Reshaping a nanobody against an Enterococcus DUF4649 protein

The surface this nanobody covers is made of two helical stretches and their neighbouring loops on a DUF4649 domain-containing protein from Enterococcus. It mixes exposed hydrophobic side chains with acidic and polar ones. Every structure and outcome here is a computer prediction, and none has been measured.

Target sequence: MLEIHYLKNGSKEIATVESPERFLASQYLEVPPFEDHYPVEEVFLDGKRITLRDRTISGLFNYLNTK

Starting nanobody: QVQLVESGGGLVQAGGSLRLSCAASGYTSSIIIMGWFRQAPGKEREGVAAMALAIDLPLYADSVKGRFTISRDKGKNTVYLQMDSLKPEDTATYYCAALTPGSDYRTDRQWGQGTQVTVSS

Backbone model:
């Protein structure tokens, strides 16, 4: 379970995605709920905090795509 | 370093079915997602379906959900797109694409030459 805390036009939002693989596939297909540039405040994978170097949705994609 | 070959396109009447194939070759052990995109004349290329290979997870665009099925042959880097209940709106060139680790999906996406699907009314 991927839990994403992000900003949409300055408003704080929280989304859950069933798995990292679903997040990668949805962004890859370019039918995502998330714009690449949205700032990411925090991310949890199965309850564990992930530290991002690039704190955006695209940074999250690249993090998960390089593990 | 990955080569993609699409096949299976053709002319079909509305309500008909087609099955597309995409075979990947070359440096294929690193592919994590294979997907299908399409482009109709005068429109931008759009995503259709994708498969996260490690967990066999399919994902579909809303416009094809329930009509198209992506599947793959385990042990091969080949994915299939079964297209049922085809509509004239599905007419497009269909392209296969693959995602490898570390690639930027917006700039590094490699496309095949495409296969034409034409649905007549």

Numbering runs sequentially along each chain, without an antibody scheme. At the start, binder I33, F37 and CDR2 cover the target helix from E21 to L29, while CDR3 reaches target Y28, E30, D36, F61 and N65. Each mutant carries substitutions in the binder and is compared with the incumbent, the best design so far.

Problem: If I33M+S103I were built, would it be predicted to outbind the starting design?

Solution: Probably not; it falls short. In the incumbent, I33 of CDR1 rests against target L24, A25 and Y28, and the backbone of S103 in CDR3 hydrogen-bonds to target N65. The mutant has no reliable modelled placement, so its contacts cannot tell us which substitution is responsible.

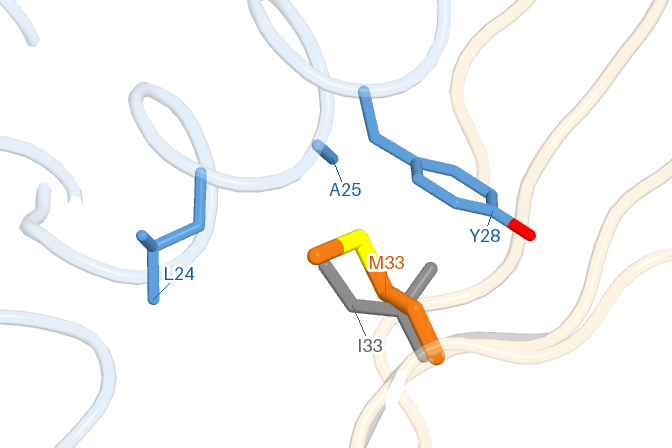
I33M beside target L24, A25 and Y28, with the old side chain gray, the new one orange and target residues blue. Dashes in these pictures mark polar contacts in a single prediction; a bond that most other predictions lack is treated as absent in the text.

Problem: Would you expect T100L+P101R to loosen the binder's hold?

Solution: No, the predicted hold tightens. In CDR3, L100 keeps threonine's backbone hydrogen bond to target N65. Where P101 only grazed N65, R101 bonds to the backbone of target K67, and binder G102 adds a bond to N65. Arginine's reach and hydrogen-bond donors plausibly suit this end of the target helix, though neither substitution is tested alone. This mutant becomes the incumbent.

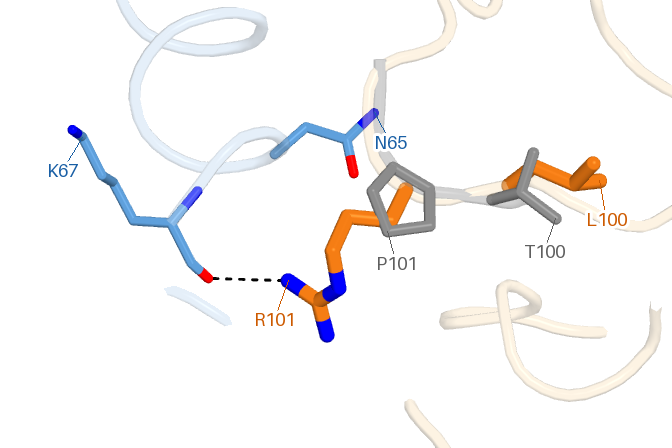
T100L+P101R with target N65 and K67.

Problem: Determine whether predicted binding rises after L59I+R109F.

Solution: No, it falls. In CDR2, I59 keeps leucine's contacts with target A25 and L29 but trades S26 for R22. In CDR3, F109 still lies against target Y28, but cannot reproduce arginine's hydrogen bond to the Y28 backbone or its salt bridge with target E30. Those polar losses are the likelier cause, although both positions change together.

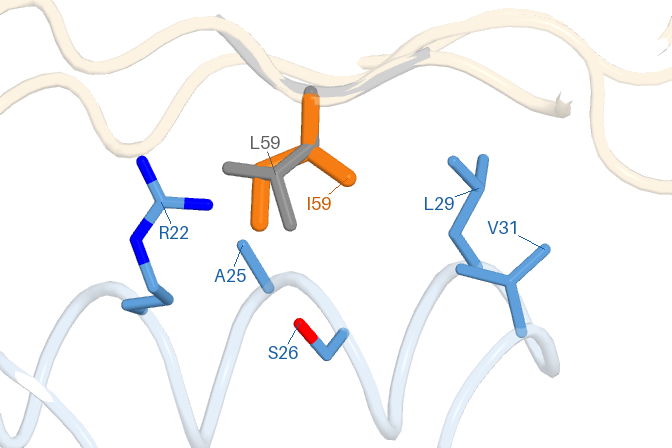
L59I among target R22, A25, S26, L29 and V31.

Problem: Assuming G102Q were made, would its predicted binding beat the incumbent's?

Solution: Probably not; it comes out weaker. Q102 keeps the backbone-to-backbone bond with target N65 and gains contact with T66, but loses glycine's other bond to N65. Glycine permits backbone angles that other residues resist, which may matter where CDR3 binds through its main chain.

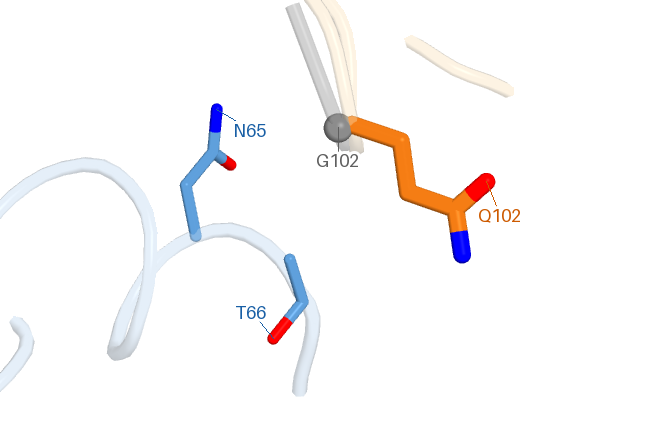
G102Q next to target N65 and T66.

Problem: Should I33T+S103T be expected to weaken the hold?

Solution: Yes, the modelled hold loosens. T33 retains target A25 and Y28 but no longer reaches L24, while binder A97 gains contact with Y28. T103 preserves the backbone bond to target N65. Threonine's hydroxyl may suit the hydrophobic patch at position 33 poorly, or branching at 103 may strain the loop.

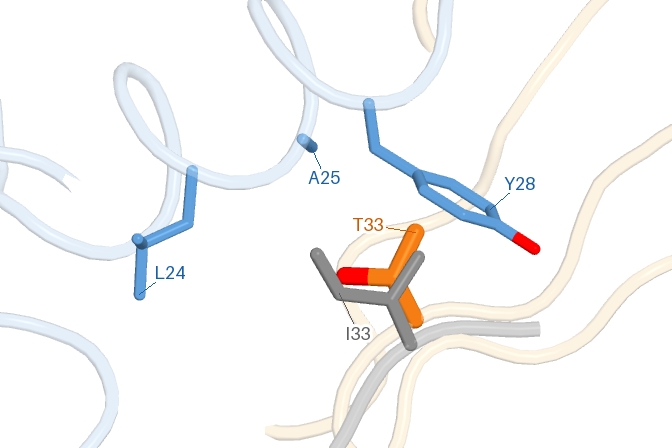
I33T facing target L24, A25 and Y28.

Problem: Does computed binding rise after I33R+S103Q?

Solution: No, it falls steeply. No dependable bound arrangement emerges to compare with the incumbent's. A long, charged arginine seems ill suited to isoleucine's place among target L24, A25 and Y28, but the glutamine at 103, beside target N65, may share the blame.

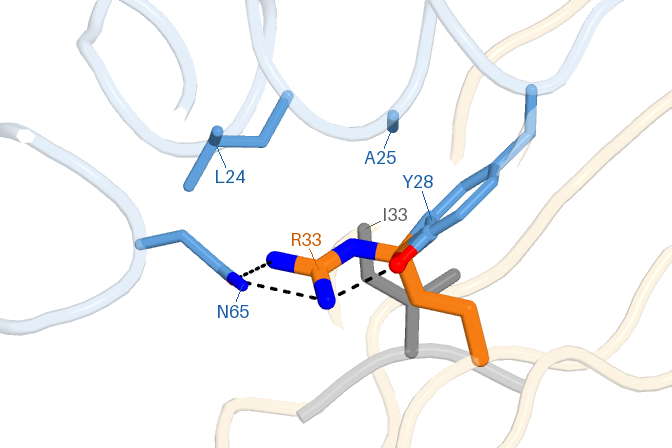
I33R with target L24, A25, Y28 and N65.

Problem: If D104R were built, would it be predicted to outbind the incumbent?

Solution: Probably not; the two are about even. D104 in CDR3 only brushes target N62, and arginine merely brushes F61 and N62. Binder R106 gains contact with target Q27 and E30, and binder A50 with Y28. Against that, binder G102 loses a bond to target N65, and binder Y105 loses its Y28 contact and its bond to target D36. The changes appear to cancel, and the incumbent stays.

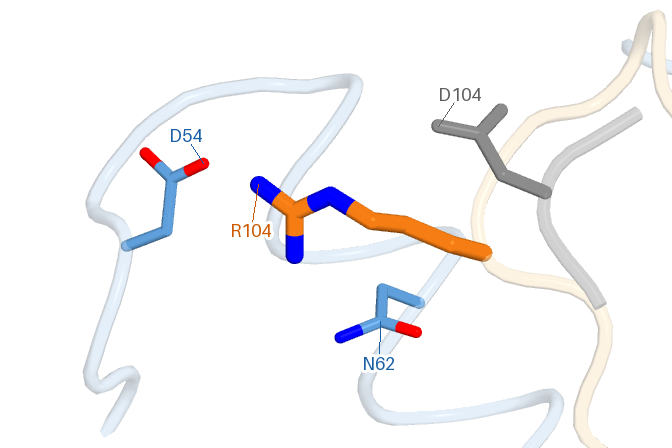
D104R near target D54 and N62.

Problem: Would you expect A50I+S103A to loosen the hold?

Solution: Yes, it is predicted to loosen. A50 in CDR2 touches target L29, and isoleucine adds A25 and Y28, while A103 keeps the backbone bond to target N65. Nearby, binder A52 loses target E21. The added bulk may nudge CDR2 off the helix, or serine's hydroxyl may help shape CDR3. Either way, a residue that touches more of the target need not improve the design.

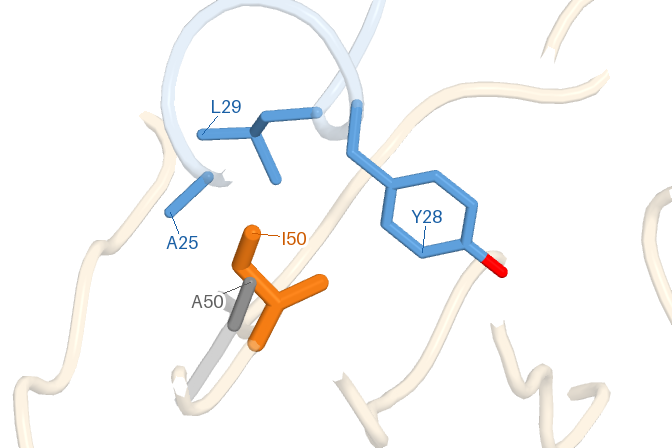
A50I against target A25, Y28 and L29.

Problem: Determine whether modelled binding rises after I33V.

Solution: No, it stays about flat, and I33 is kept. Like threonine earlier, valine holds target A25 and Y28 and gives up L24, while binder A97 meets Y28. Losing L24 therefore seems tolerable, which suggests that I33T+S103T suffers from polarity at 33 or from its change at 103.

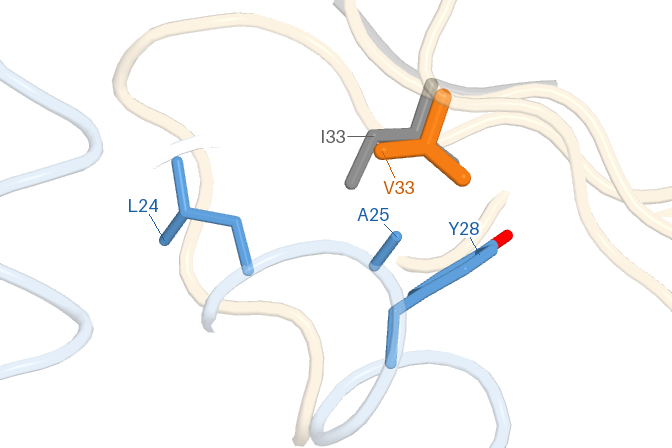
I33V alongside target L24, A25 and Y28.

Problem: Assuming I32L+A50Y were made, would it beat the incumbent in predicted binding?

Solution: Probably not; it falls far short. In the incumbent, I32 of CDR1 skims target L24 and N65, and A50 sits against target L29. The mutant cannot be placed on the target with confidence. Together with the A50I mutant, this hints at little room at position 50, though neither isolates it.

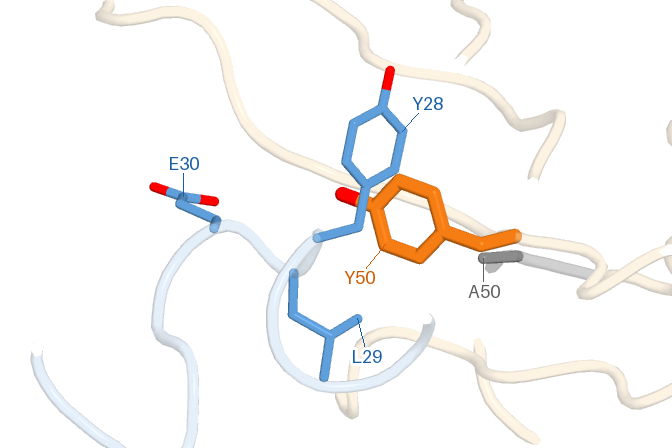
A50Y with target Y28, L29 and E30.

Problem: Is I32N+A52F expected to loosen the hold?

Solution: No, the computed hold tightens. N32 turns a glancing contact into a hydrogen bond with target N65, a natural pairing of amides. F52 in CDR2 keeps alanine's contact with target E21 and extends to L24, plausibly covering exposed hydrophobic surface. Binder A50, L99 and R101 also gain contacts with target Y28, N65 and T66 respectively, though binder G102 loses a bond to N65. Both substitutions are carried forward, with the credit undivided.

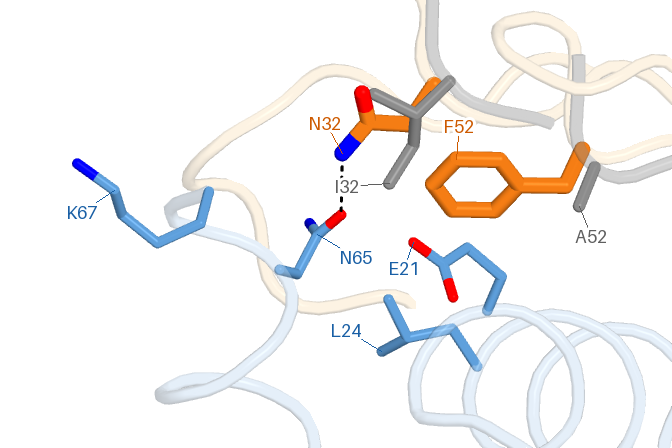
I32N+A52F with target E21, L24, N65 and K67.

Problem: With N32 and F52 in place, does predicted binding rise after D104R?

Solution: Yes, it rises. R104 now lies against target N62, which aspartate only grazed. Binder R106 gains contact with target Q27 and a salt bridge with E30. A backbone bond to target Y28 appears at binder G35 as one disappears at A98, and binder R101 and Y105 lose contact with target T66 and Y28 respectively. Extra positive charge may suit this acidic neighbourhood, but the earlier tie suggests the benefit depends on the surrounding sequence. R104 joins the incumbent.

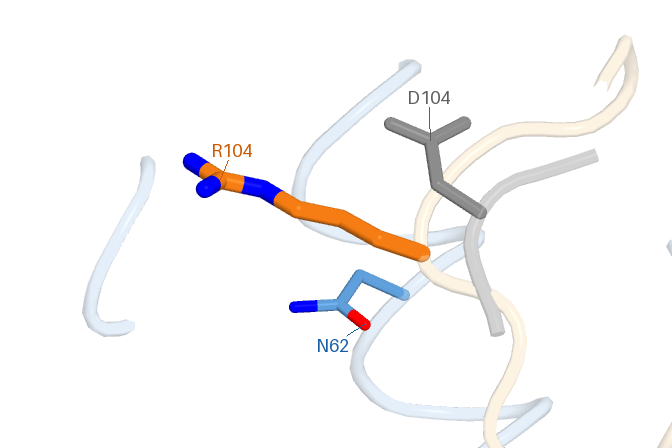
D104R beside target N62.

Problem: If D56G+P58T were built, would it be predicted to outbind the incumbent?

Solution: Most likely, yes. In CDR2, position 56 has no lasting target contact before or after, and position 58 only skims target R22 in both forms. The gains lie in CDR3, where R104 forms a salt bridge with target D54 and R106 reaches target P33. Local contacts do not explain this, though a more flexible, less acidic CDR2 might let the binder settle differently. The pair is retained.

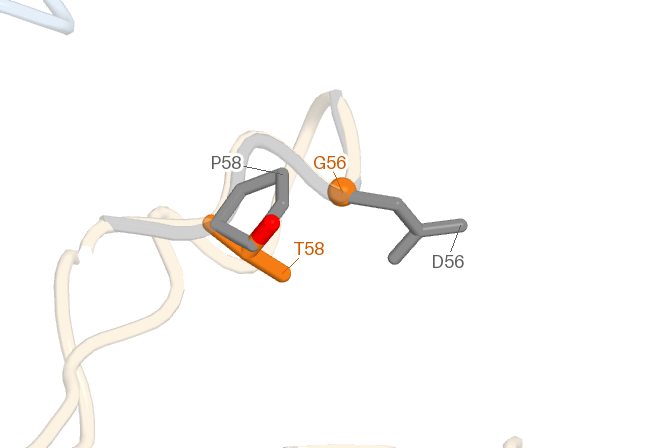
D56G+P58T, with no target residue close enough to be drawn.

Problem: Would you expect M34F+F52L to loosen the hold?

Solution: Yes, the predicted loss is large. L52 still meets target E21 and L24, and F34 in CDR1, like methionine, scarcely touches target Y28. Elsewhere, binder I33 loses target A25, binder A97 loses contact with Y28, and the Y28 backbone bond shifts from binder G35 to A98. Position 34 usually points into a nanobody's core, so a ring there may distort the binding face, though losing the ring at 52 could also matter.

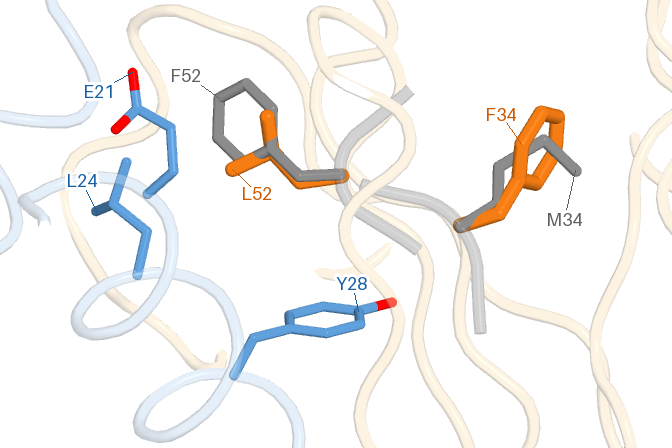
M34F+F52L with target E21, L24 and Y28.

Problem: Determine whether computed binding rises after T58A+Y105W.

Solution: No, it drops sharply. A58 gives up threonine's faint contact with target R22. Y105 in CDR3 by now only brushes target S58 and F61, and tryptophan presses against S58. Meanwhile target Y28 loses its contacts with binder A50 and A97, and its bond with binder G35 passes to A98. The larger ring may shift the binder around Y28, but the substitutions are not separated.

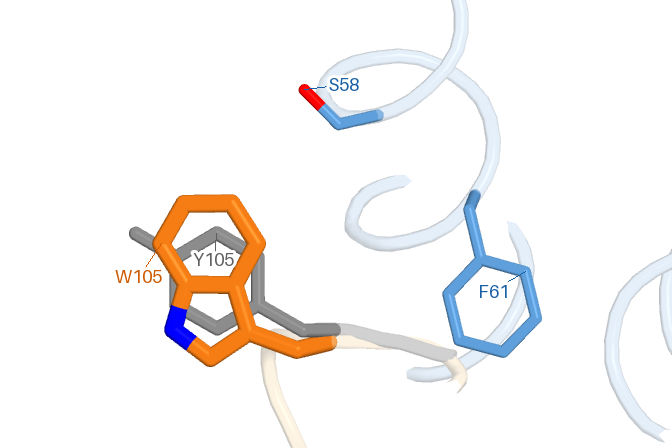
Y105W near target S58 and F61.

Problem: Assuming G35A+F52I were made, would its predicted binding beat the incumbent's?

Solution: Probably not; it falls short. A35 in CDR1 touches target Y28 but lacks glycine's backbone bond to it, and I52 keeps target E21 while swapping L24 for A25. Backbone bonds to Y28 appear at binder A98 and L99 and vanish at A97, while binder A50 loses Y28 and binder L57 loses E21. Even a methyl group may crowd Y28, or isoleucine may cover the helix less well than phenylalanine.

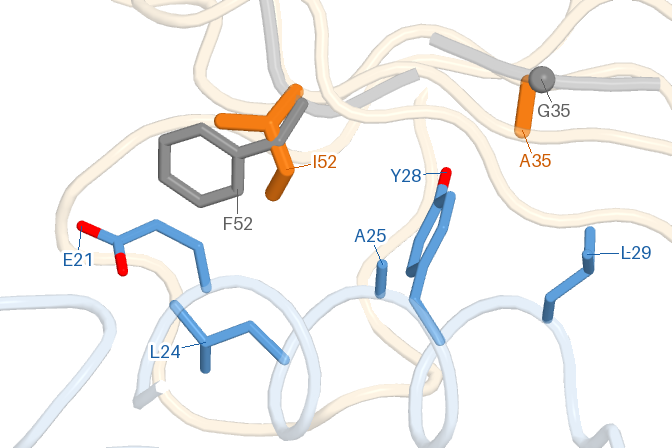
G35A+F52I with target E21, L24, A25, Y28 and L29.

The best design overall carries I32N+A52F+D56G+P58T+T100L+P101R+D104R. It is predicted to bind far better than the start, with a confidently modelled interface.

Final nanobody: QVQLVESGGGLVQAGGSLRLSCAASGYTSSINIMGWFRQAPGKEREGVAAMFLAIGLTLYADSVKGRFTISRDKGKNTVYLQMDSLKPEDTATYYCAALLRGSRYRTDRQWGQGTQVTVSS

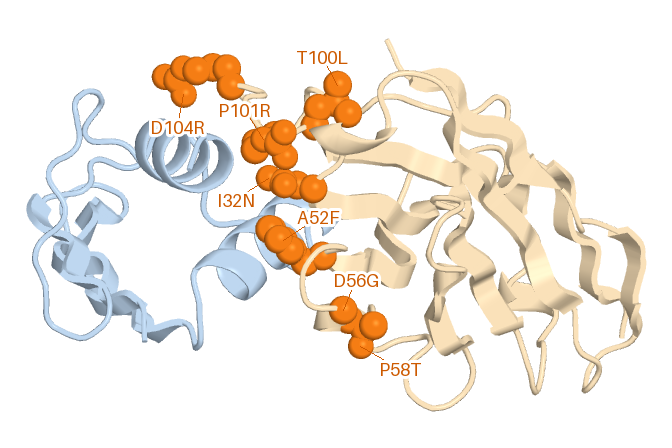
The final complex, with the target pale blue, the binder pale orange and side chains that differ from the start as orange spheres.

The predictions favor a snug, mostly hydrophobic seat for target Y28 and its helix, built from binder I33, G35, F37, A50, L59, A97 and L99. They favor isoleucine or valine at 33, small residues at 35 and 50, and phenylalanine at 52 over target E21 and L24. At target N65, they favor an amide at binder 32 and backbone bonds from L100, G102 and S103, with glycine kept at 102. Around the acidic loops they favor arginines: binder R104 for target D54, R106 for E30 and D36, and R109 for E30 and the Y28 backbone.

The predictions argue against glutamine at binder 102 and, less firmly because these substitutions come in pairs, against long or polar residues at 33, added bulk at 34, 35, 50 or 105, and replacing F52, S103 or R109.